# Shaping a minibinder against a diheme cytochrome c

A histidine closing a Cys-X-X-Cys-His motif, the classic heme attachment signature, marks this site on a diheme cytochrome c from Gammaproteobacteria. The binder is a helical miniprotein of 66 residues. All structures and binding effects here are model predictions, and experiments might show otherwise.

Target sequence: MKKSLTFTTITVALLIYLPYLAADDDEQVTPVRNEQYKEECGSCHFAYQPSLLPSRSWQQLMTQLEDHFGENAELEANTQKILTDYLVSRSANSSRDKLATKMMRRLAKNKTPLRITEMPYLKHEHNKIPEKMVTKNAEVKSLSYCDKCHTQAQSGSYLEKDIRIPGYGRWEEKEGKEGKEGKEKDDD

Starting binder: SALEEALREVRRRAPHFDQADRERAELQLRMLERELGKAKDPAAREKVEEYRARKFRILLSYAVPP

Predicted starting complex, target first:
């Protein structure tokens, strides 16, 4: 009687995989796997996942690299074409990532944000964070620097449980509202 | 040179980088080594050094608080 052996093996394998399938989440995006993009853009700052911006935004960013937010980040012309095609093909318009859908929600068709922080969804999700934790925090400086707080940003995960704010620790929505901002010691 | 100045600053600040910024600096150093190895004349070498100096300065402005 051969049936008893095979069922035990299959059951164990399925249990190992089920958590990975259940981890589908609208706070995650497909991670960057393009090595050339990691080198050319990701060697200077966090390499934003392409699905976080619409294709028109990537197209405009890549045509304006000589004045990339006040810095000259020009690429060799062939490299620029290759990376533009990559970014556009994986943009929020083309992505199945649930977070990409949220990023596109409420974005007017006549708007072309060049910063992820200009996307309506990102403004909404970060509008309760006190300035002392971001713009007045020398270890962060800007909401554009996702990986300064989102410790799993490199792998495409933006889960709240993985947030660590330099100088303030974990993020919980209520804790950013204290009148005495920052560490408990500073209040005493 | 501008590249030499940027590299000195990277070495000075590197103990204070978080892991991601250290990995970025290491990646840029590997890219620099590769690019210099391909530079066949002084003009090509100068272009590599100018480009890399700009990229290291962008990293320094991103990674290290004042």
């Amino acid at each position: 009687m051969k049936k008893s052996l095979t069922f035990t093996t299959i059951t164990v394998a399925l249990l190992i995989y089920l958590p990975y399938l259940a981890a589908d989440d609208d706070e995650q995006v497909t991670p960057v796997r393009n090595e050339q993009y990691k080198e050319e853009c990701g060697s200077c700052h966090f390499a934003y996942q392409p699905s976080l911006l619409p294709s028109r935004s990537w197209q405009q960013l890549m045509t304006q690299l000589e004045d990339h937010f006040g810095e000259n980040a020009e690429l060799e012309a062939n490299t620029q074409k290759i990376l533009t095609d990559y970014l556009v093909s994986r943009s929020a318009n083309s992505s199945r990532d649930k977070l990409a859908t949220k990023m596109m929600r409420r974005l007017a068709k006549n708007k072309t944000p060049l910063r992820i922080t200009e996307m309506p969804y990102l403004k909404h999700e970060h509008n309760k964070i006190p300035e002392k934790m971001v713009t007045k925090n020398a270890e962060v400086k800007s909401l554009s620097y996702c990986d300064k707080c989102h410790t799993q940003a490199q792998s495409g995960s933006y889960l709240e449980k993985d947030i660590r704010i330099p100088g303030y620790g974990r993020w919980e929505e209520k804790e950013g509202k204290e009148g005495k901002e920052g560490k408990e010691k500073d209040d005493d | 040179s501008a590249l030499e100045e940027a590299l000195r600053e990277v070495r000075r600040r590197a103990p204070h980088f978080d892991q991601a910024d250290r990995e970025r600096a290491e990646l840029q150093l590997r890219m620099l080594e590769r690019e210099l190895g391909k530079a066949k004349d002084p003009a090509a070498r100068e272009k590599v050094e100018e480009y890399r100096a700009r990229k290291f300065r962008i990293l320094l402005s991103y990674a290290v608080p004042p």

That histidine is the target's H45. The binder's second and third helices lie against the stretch from E39 to F46, and its tail reaches target residues around A138. Each mutant carries one swap and is compared with the current lead, the best design so far.

## 1. What does R24Q do in the binder's second helix?

Result: Computed binding goes down sharply. R24 hydrogen-bonds to the target backbone at G42 and H45, rests against S43 and H45, and forms a salt bridge with D147. Shorter, neutral glutamine yields no reliable pose, suggesting that reach, charge or both matter here.

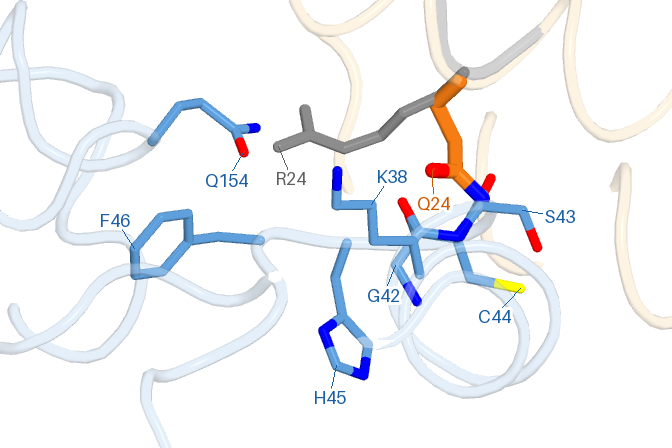
R24Q overlaid on the earlier pose near target G42, S43 and H45, with the old side chain gray, the new one orange and target residues blue. Each close-up shows one of several predicted models, with close polar atoms joined by dashes; some don't hold up in repeat predictions, and the text doesn't count them.

## 2. How does L59N fare in the third helix?

Result: The modelled interface deteriorates. Leucine lies against target C44, whereas asparagine hydrogen-bonds to the backbone of S43. Binder R24 also loses its bonds to the target backbone, and R54 its packing against target N72. The new polar contact seems a poor trade for the nonpolar one.

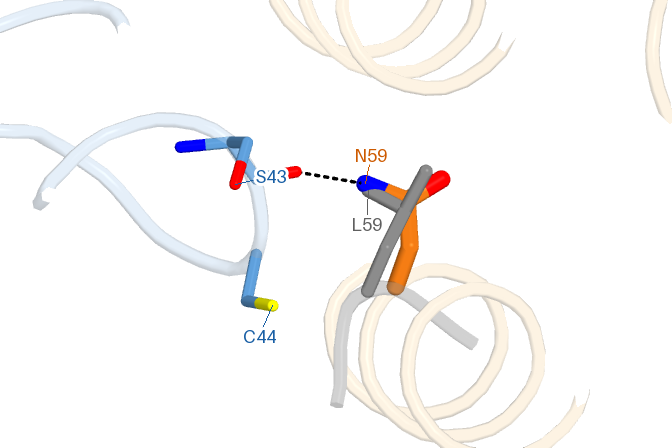
L59N beside target S43 and C44.

## 3. What about L59V at the same position?

Result: A large predicted loss follows, with no dependable placement of the binder. Valine is nonpolar but may be too short to reach target C44, and its branching next to the backbone suits helices less well.

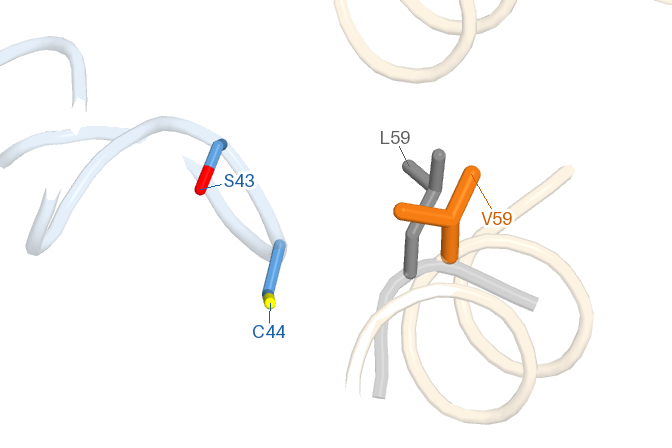
L59V with target S43 and C44.

## 4. What happens with R54L?

Result: This mutant ranks far worse. From the third helix, R54 lies along target N72 and hydrogen-bonds to its backbone. Leucine's side chain cannot donate that bond, which may be why no convincing complex emerges.

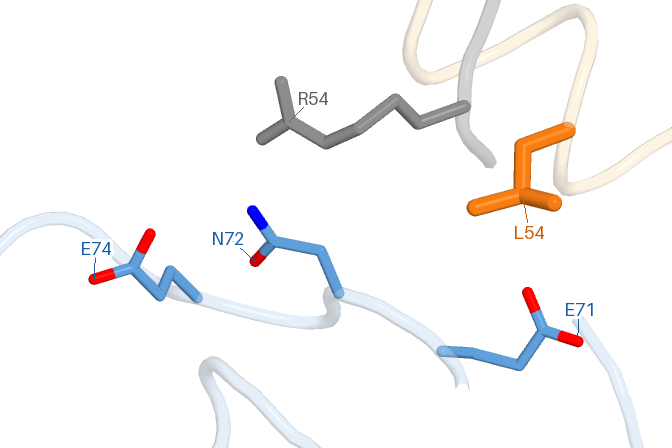
R54L near target E71, N72 and E74.

## 5. How does Y62W affect the third helix's contacts?

Result: Computed binding goes up, and this mutant becomes the current lead. Tyrosine touches target H45, F46, Y145 and K148, with hydrogen bonds to D147 and the F46 backbone. Tryptophan gives up those bonds, settles against H45, S144 and Y145, and bonds to Y145 through its own backbone. Its broader ring may cover this surface better.

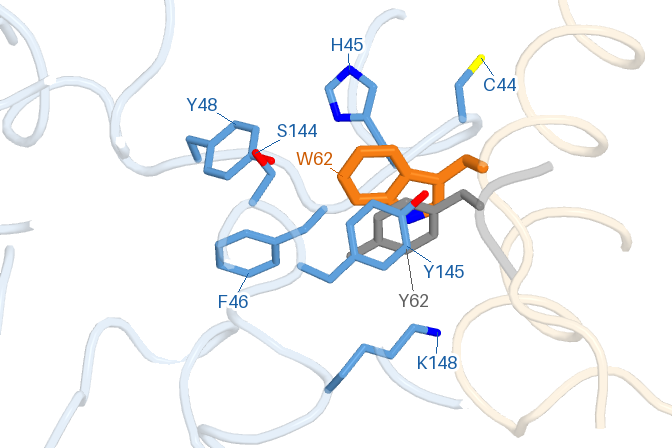
Y62W among target H45, F46, S144, Y145 and K148.

## 6. Where does W62H take the design?

Result: It brings a predicted loss. Histidine still meets target H45 and Y145, and its side chain takes over the hydrogen bond to Y145, but contact with S144 disappears. The smaller, more polar ring probably buries less surface.

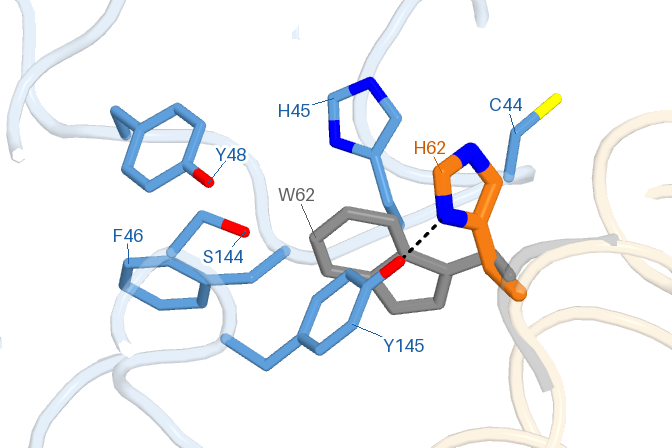
W62H near target H45, S144 and Y145.

## 7. What does V64W do in the binder's tail?

Result: The ranking is about level, so valine stays. V64 touches target E139 and K148, while tryptophan contacts A138 and E139 and bonds to the A138 backbone. Binder S61 gains a bond to target E71, but binder E35 approaches the like-charged target E40. W62 also leaves target H45 and S144, and K55 leaves C44. These shifts appear to cancel.

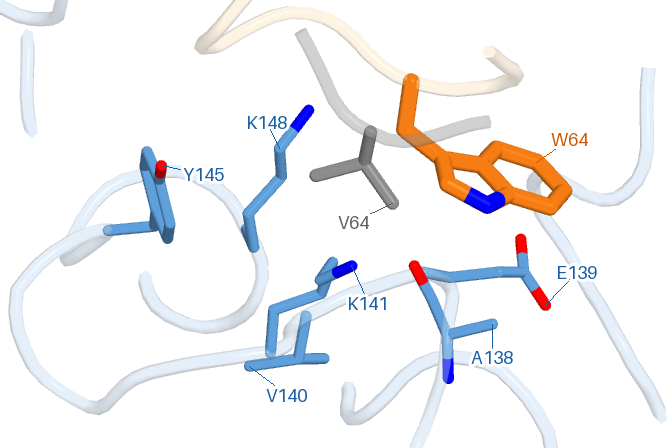
V64W beside target A138, E139 and K148.

## 8. How does L59F compare?

Result: Computed binding is essentially unchanged, and leucine is kept. Phenylalanine preserves the contact with target C44, although binder K55 loses its own. Taken with asparagine and valine, this suggests that position 59 needs a nonpolar side chain of at least leucine's reach.

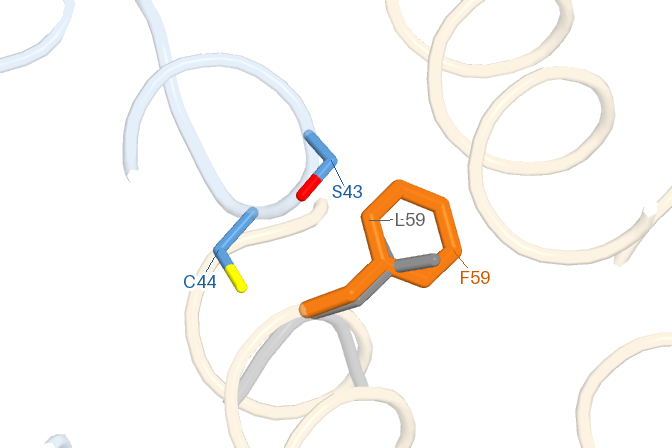
L59F next to target S43 and C44.

## 9. What comes of V64K?

Result: The mutant ranks worse. Lysine touches target E139 without forming a salt bridge and loses contact with K148, while binder W62 loses its backbone bond to target Y145. A positive charge may be unwelcome near the target's K141 and K148.

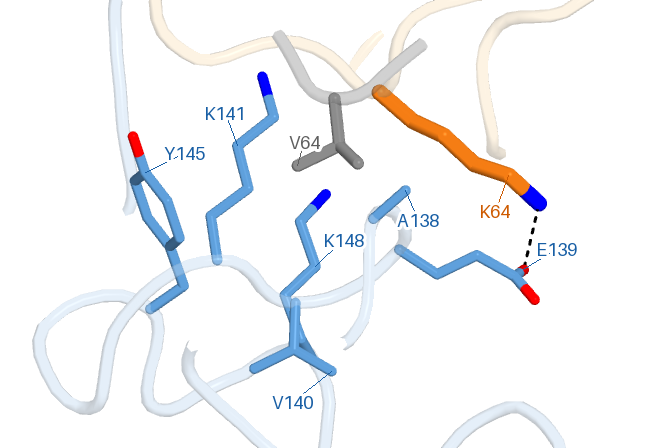
V64K with target E139, K141 and K148.

## 10. What is the effect of R24E?

Result: The modelled interface deteriorates severely, leaving no trustworthy pose. In the current lead, R24 bonds to the target's G42 backbone, lies across S43, C44 and H45, and pairs with D147. Glutamate would likely repel D147, and it cannot donate a hydrogen bond to a backbone carbonyl.

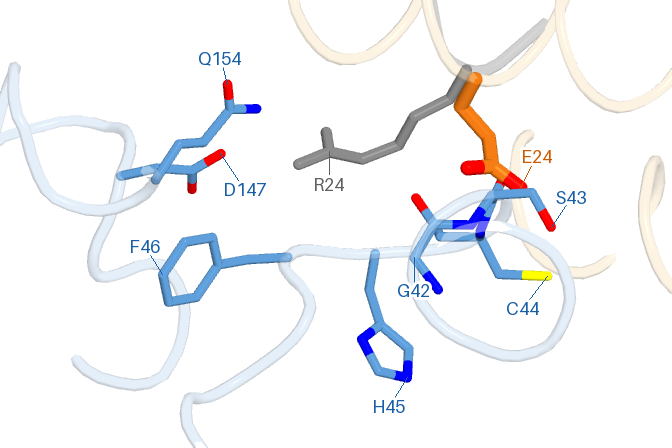
R24E overlaid on the earlier pose near target G42, H45 and D147.

## 11. How does K55E play out in the third helix?

Result: The predicted loss is large, and the binder's position becomes uncertain. K55 forms a salt bridge with target E40, bonds to its backbone and brushes C44. Reversing the charge would set two carboxylates side by side, a likely source of repulsion.

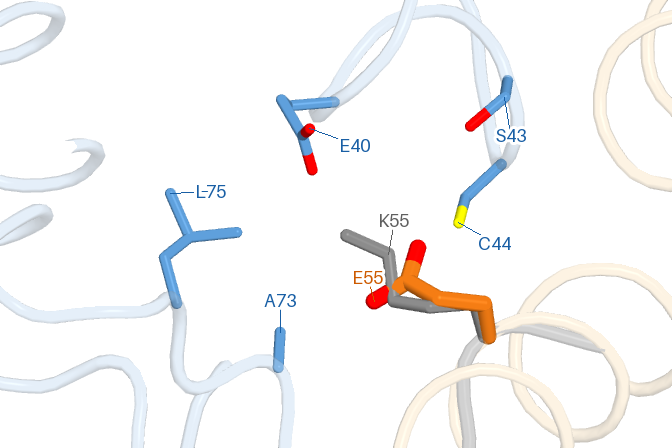
K55E overlaid on the earlier pose near target E40 and C44.

## 12. And R24L?

Result: Computed binding again goes down steeply, without a credible pose. Leucine offers nonpolar surface, but nothing to pair with target D147 or bond to the G42 backbone. With neutral, acidic and nonpolar replacements all faring badly, arginine's long, charged, hydrogen-donating side chain appears central.

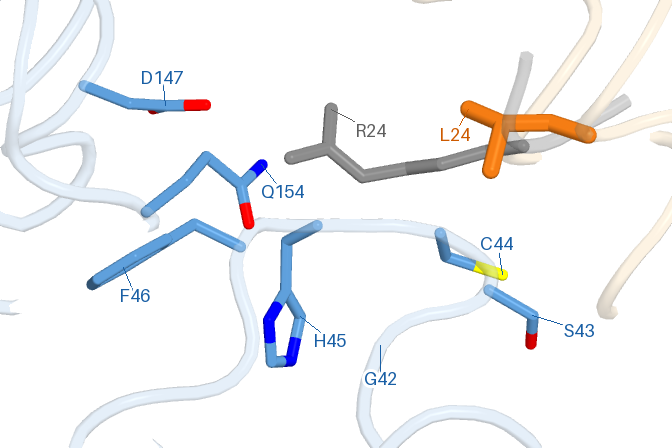
R24L near target G42, H45 and D147.

## 13. What does L27K change in the second helix?

Result: The design ranks worse. Leucine rests against target E39 and S43, while lysine keeps only S43 and forms no salt bridge with E39. Covering that glutamate's carbon chain seems more useful here than offering an opposite charge.

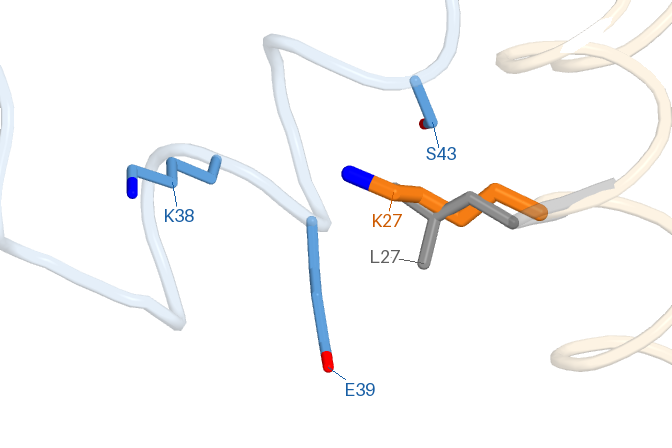
L27K beside target E39 and S43.

## 14. How does neighboring Q28Y fare?

Result: It gives a large predicted loss. Q28 sits against target S43 and hydrogen-bonds to its backbone. With tyrosine no well-defined complex is found, perhaps because the rigid ring crowds this spot and cannot reproduce the amide's bond.

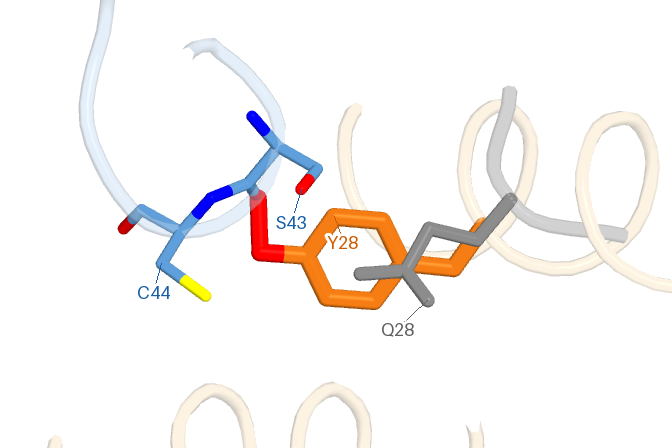
Q28Y with target S43 and C44.

## 15. What follows from K55R?

Result: The modelled interface improves, and K55R joins Y62W in the current lead. Arginine keeps the bond to the target's E40 backbone but loses the salt bridge and the C44 contact. Meanwhile binder S61 bonds to target E71, and W62 shifts from target S144 and Y145 toward H68 and E71. The contacts at position 55 do not explain the gain, which may come from this resettling of the helix.

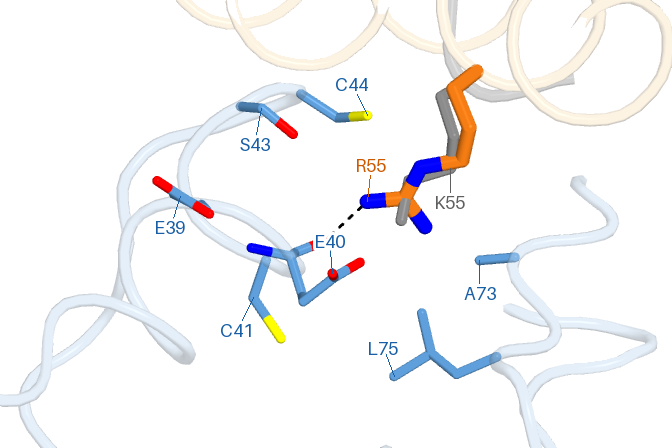
K55R near target E40, S43 and C44.

## 16. What does D21E do in the second helix?

Result: Computed binding goes down, so aspartate stays. Both acids form a salt bridge with target K148. With glutamate, binder W62 and P65 gain contacts with target Y145 and K141, respectively, and R24 moves away from the like-charged K148. However, R24 loses its bonds to the target's G42 and H45 backbone, which plausibly outweighs those benefits.

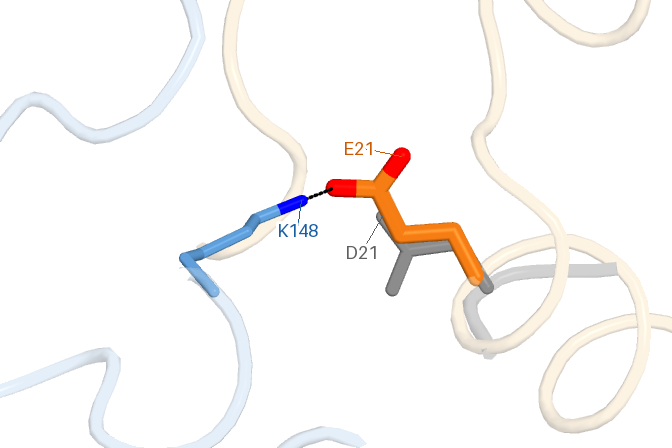
D21E beside target K148.

## What does this target want from a binder?

The best design carries K55R/Y62W. It ranks far better than the start, and its interface is predicted with confidence.

Final binder: SALEEALREVRRRAPHFDQADRERAELQLRMLERELGKAKDPAAREKVEEYRARRFRILLSWAVPP

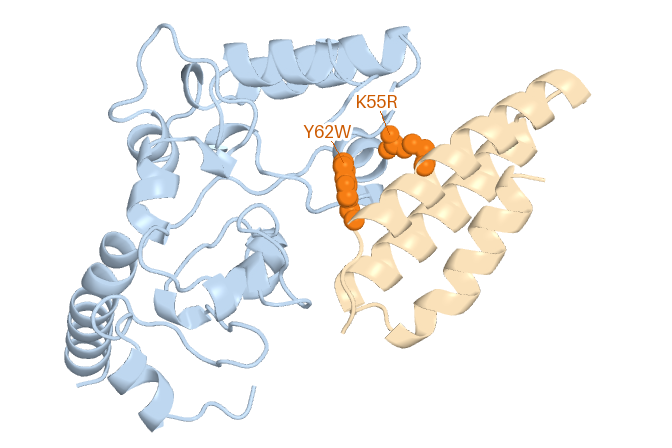
The final complex, with the target pale blue, the binder pale orange and the changed side chains R55 and W62 as orange spheres.

The predictions favor a binder that hydrogen-bonds to the target's exposed backbone: R24 to G42 and H45, Q28 to S43, R54 to N72, and position 55 to E40. Charges should complement the target, with R24 facing D147, aspartate at 21 facing K148, and a basic residue, preferably arginine, at 55. Binder D18 and R34 add salt bridges to target K148 and E39, though neither is varied here.

Around these polar anchors, the predictions favor leucine at 27 against target E39 and S43, leucine or phenylalanine at 59 against C44, and tryptophan at 62 against H45. Tail position 64 accepts valine or tryptophan.

They argue against replacing R24, putting an acid at 55, leucine at 54, a bulky ring at 28, lysine at 27 or 64, or smaller side chains at 59 and 62. Even lengthening the acid at 21 carries a predicted cost, apparently by unsettling R24.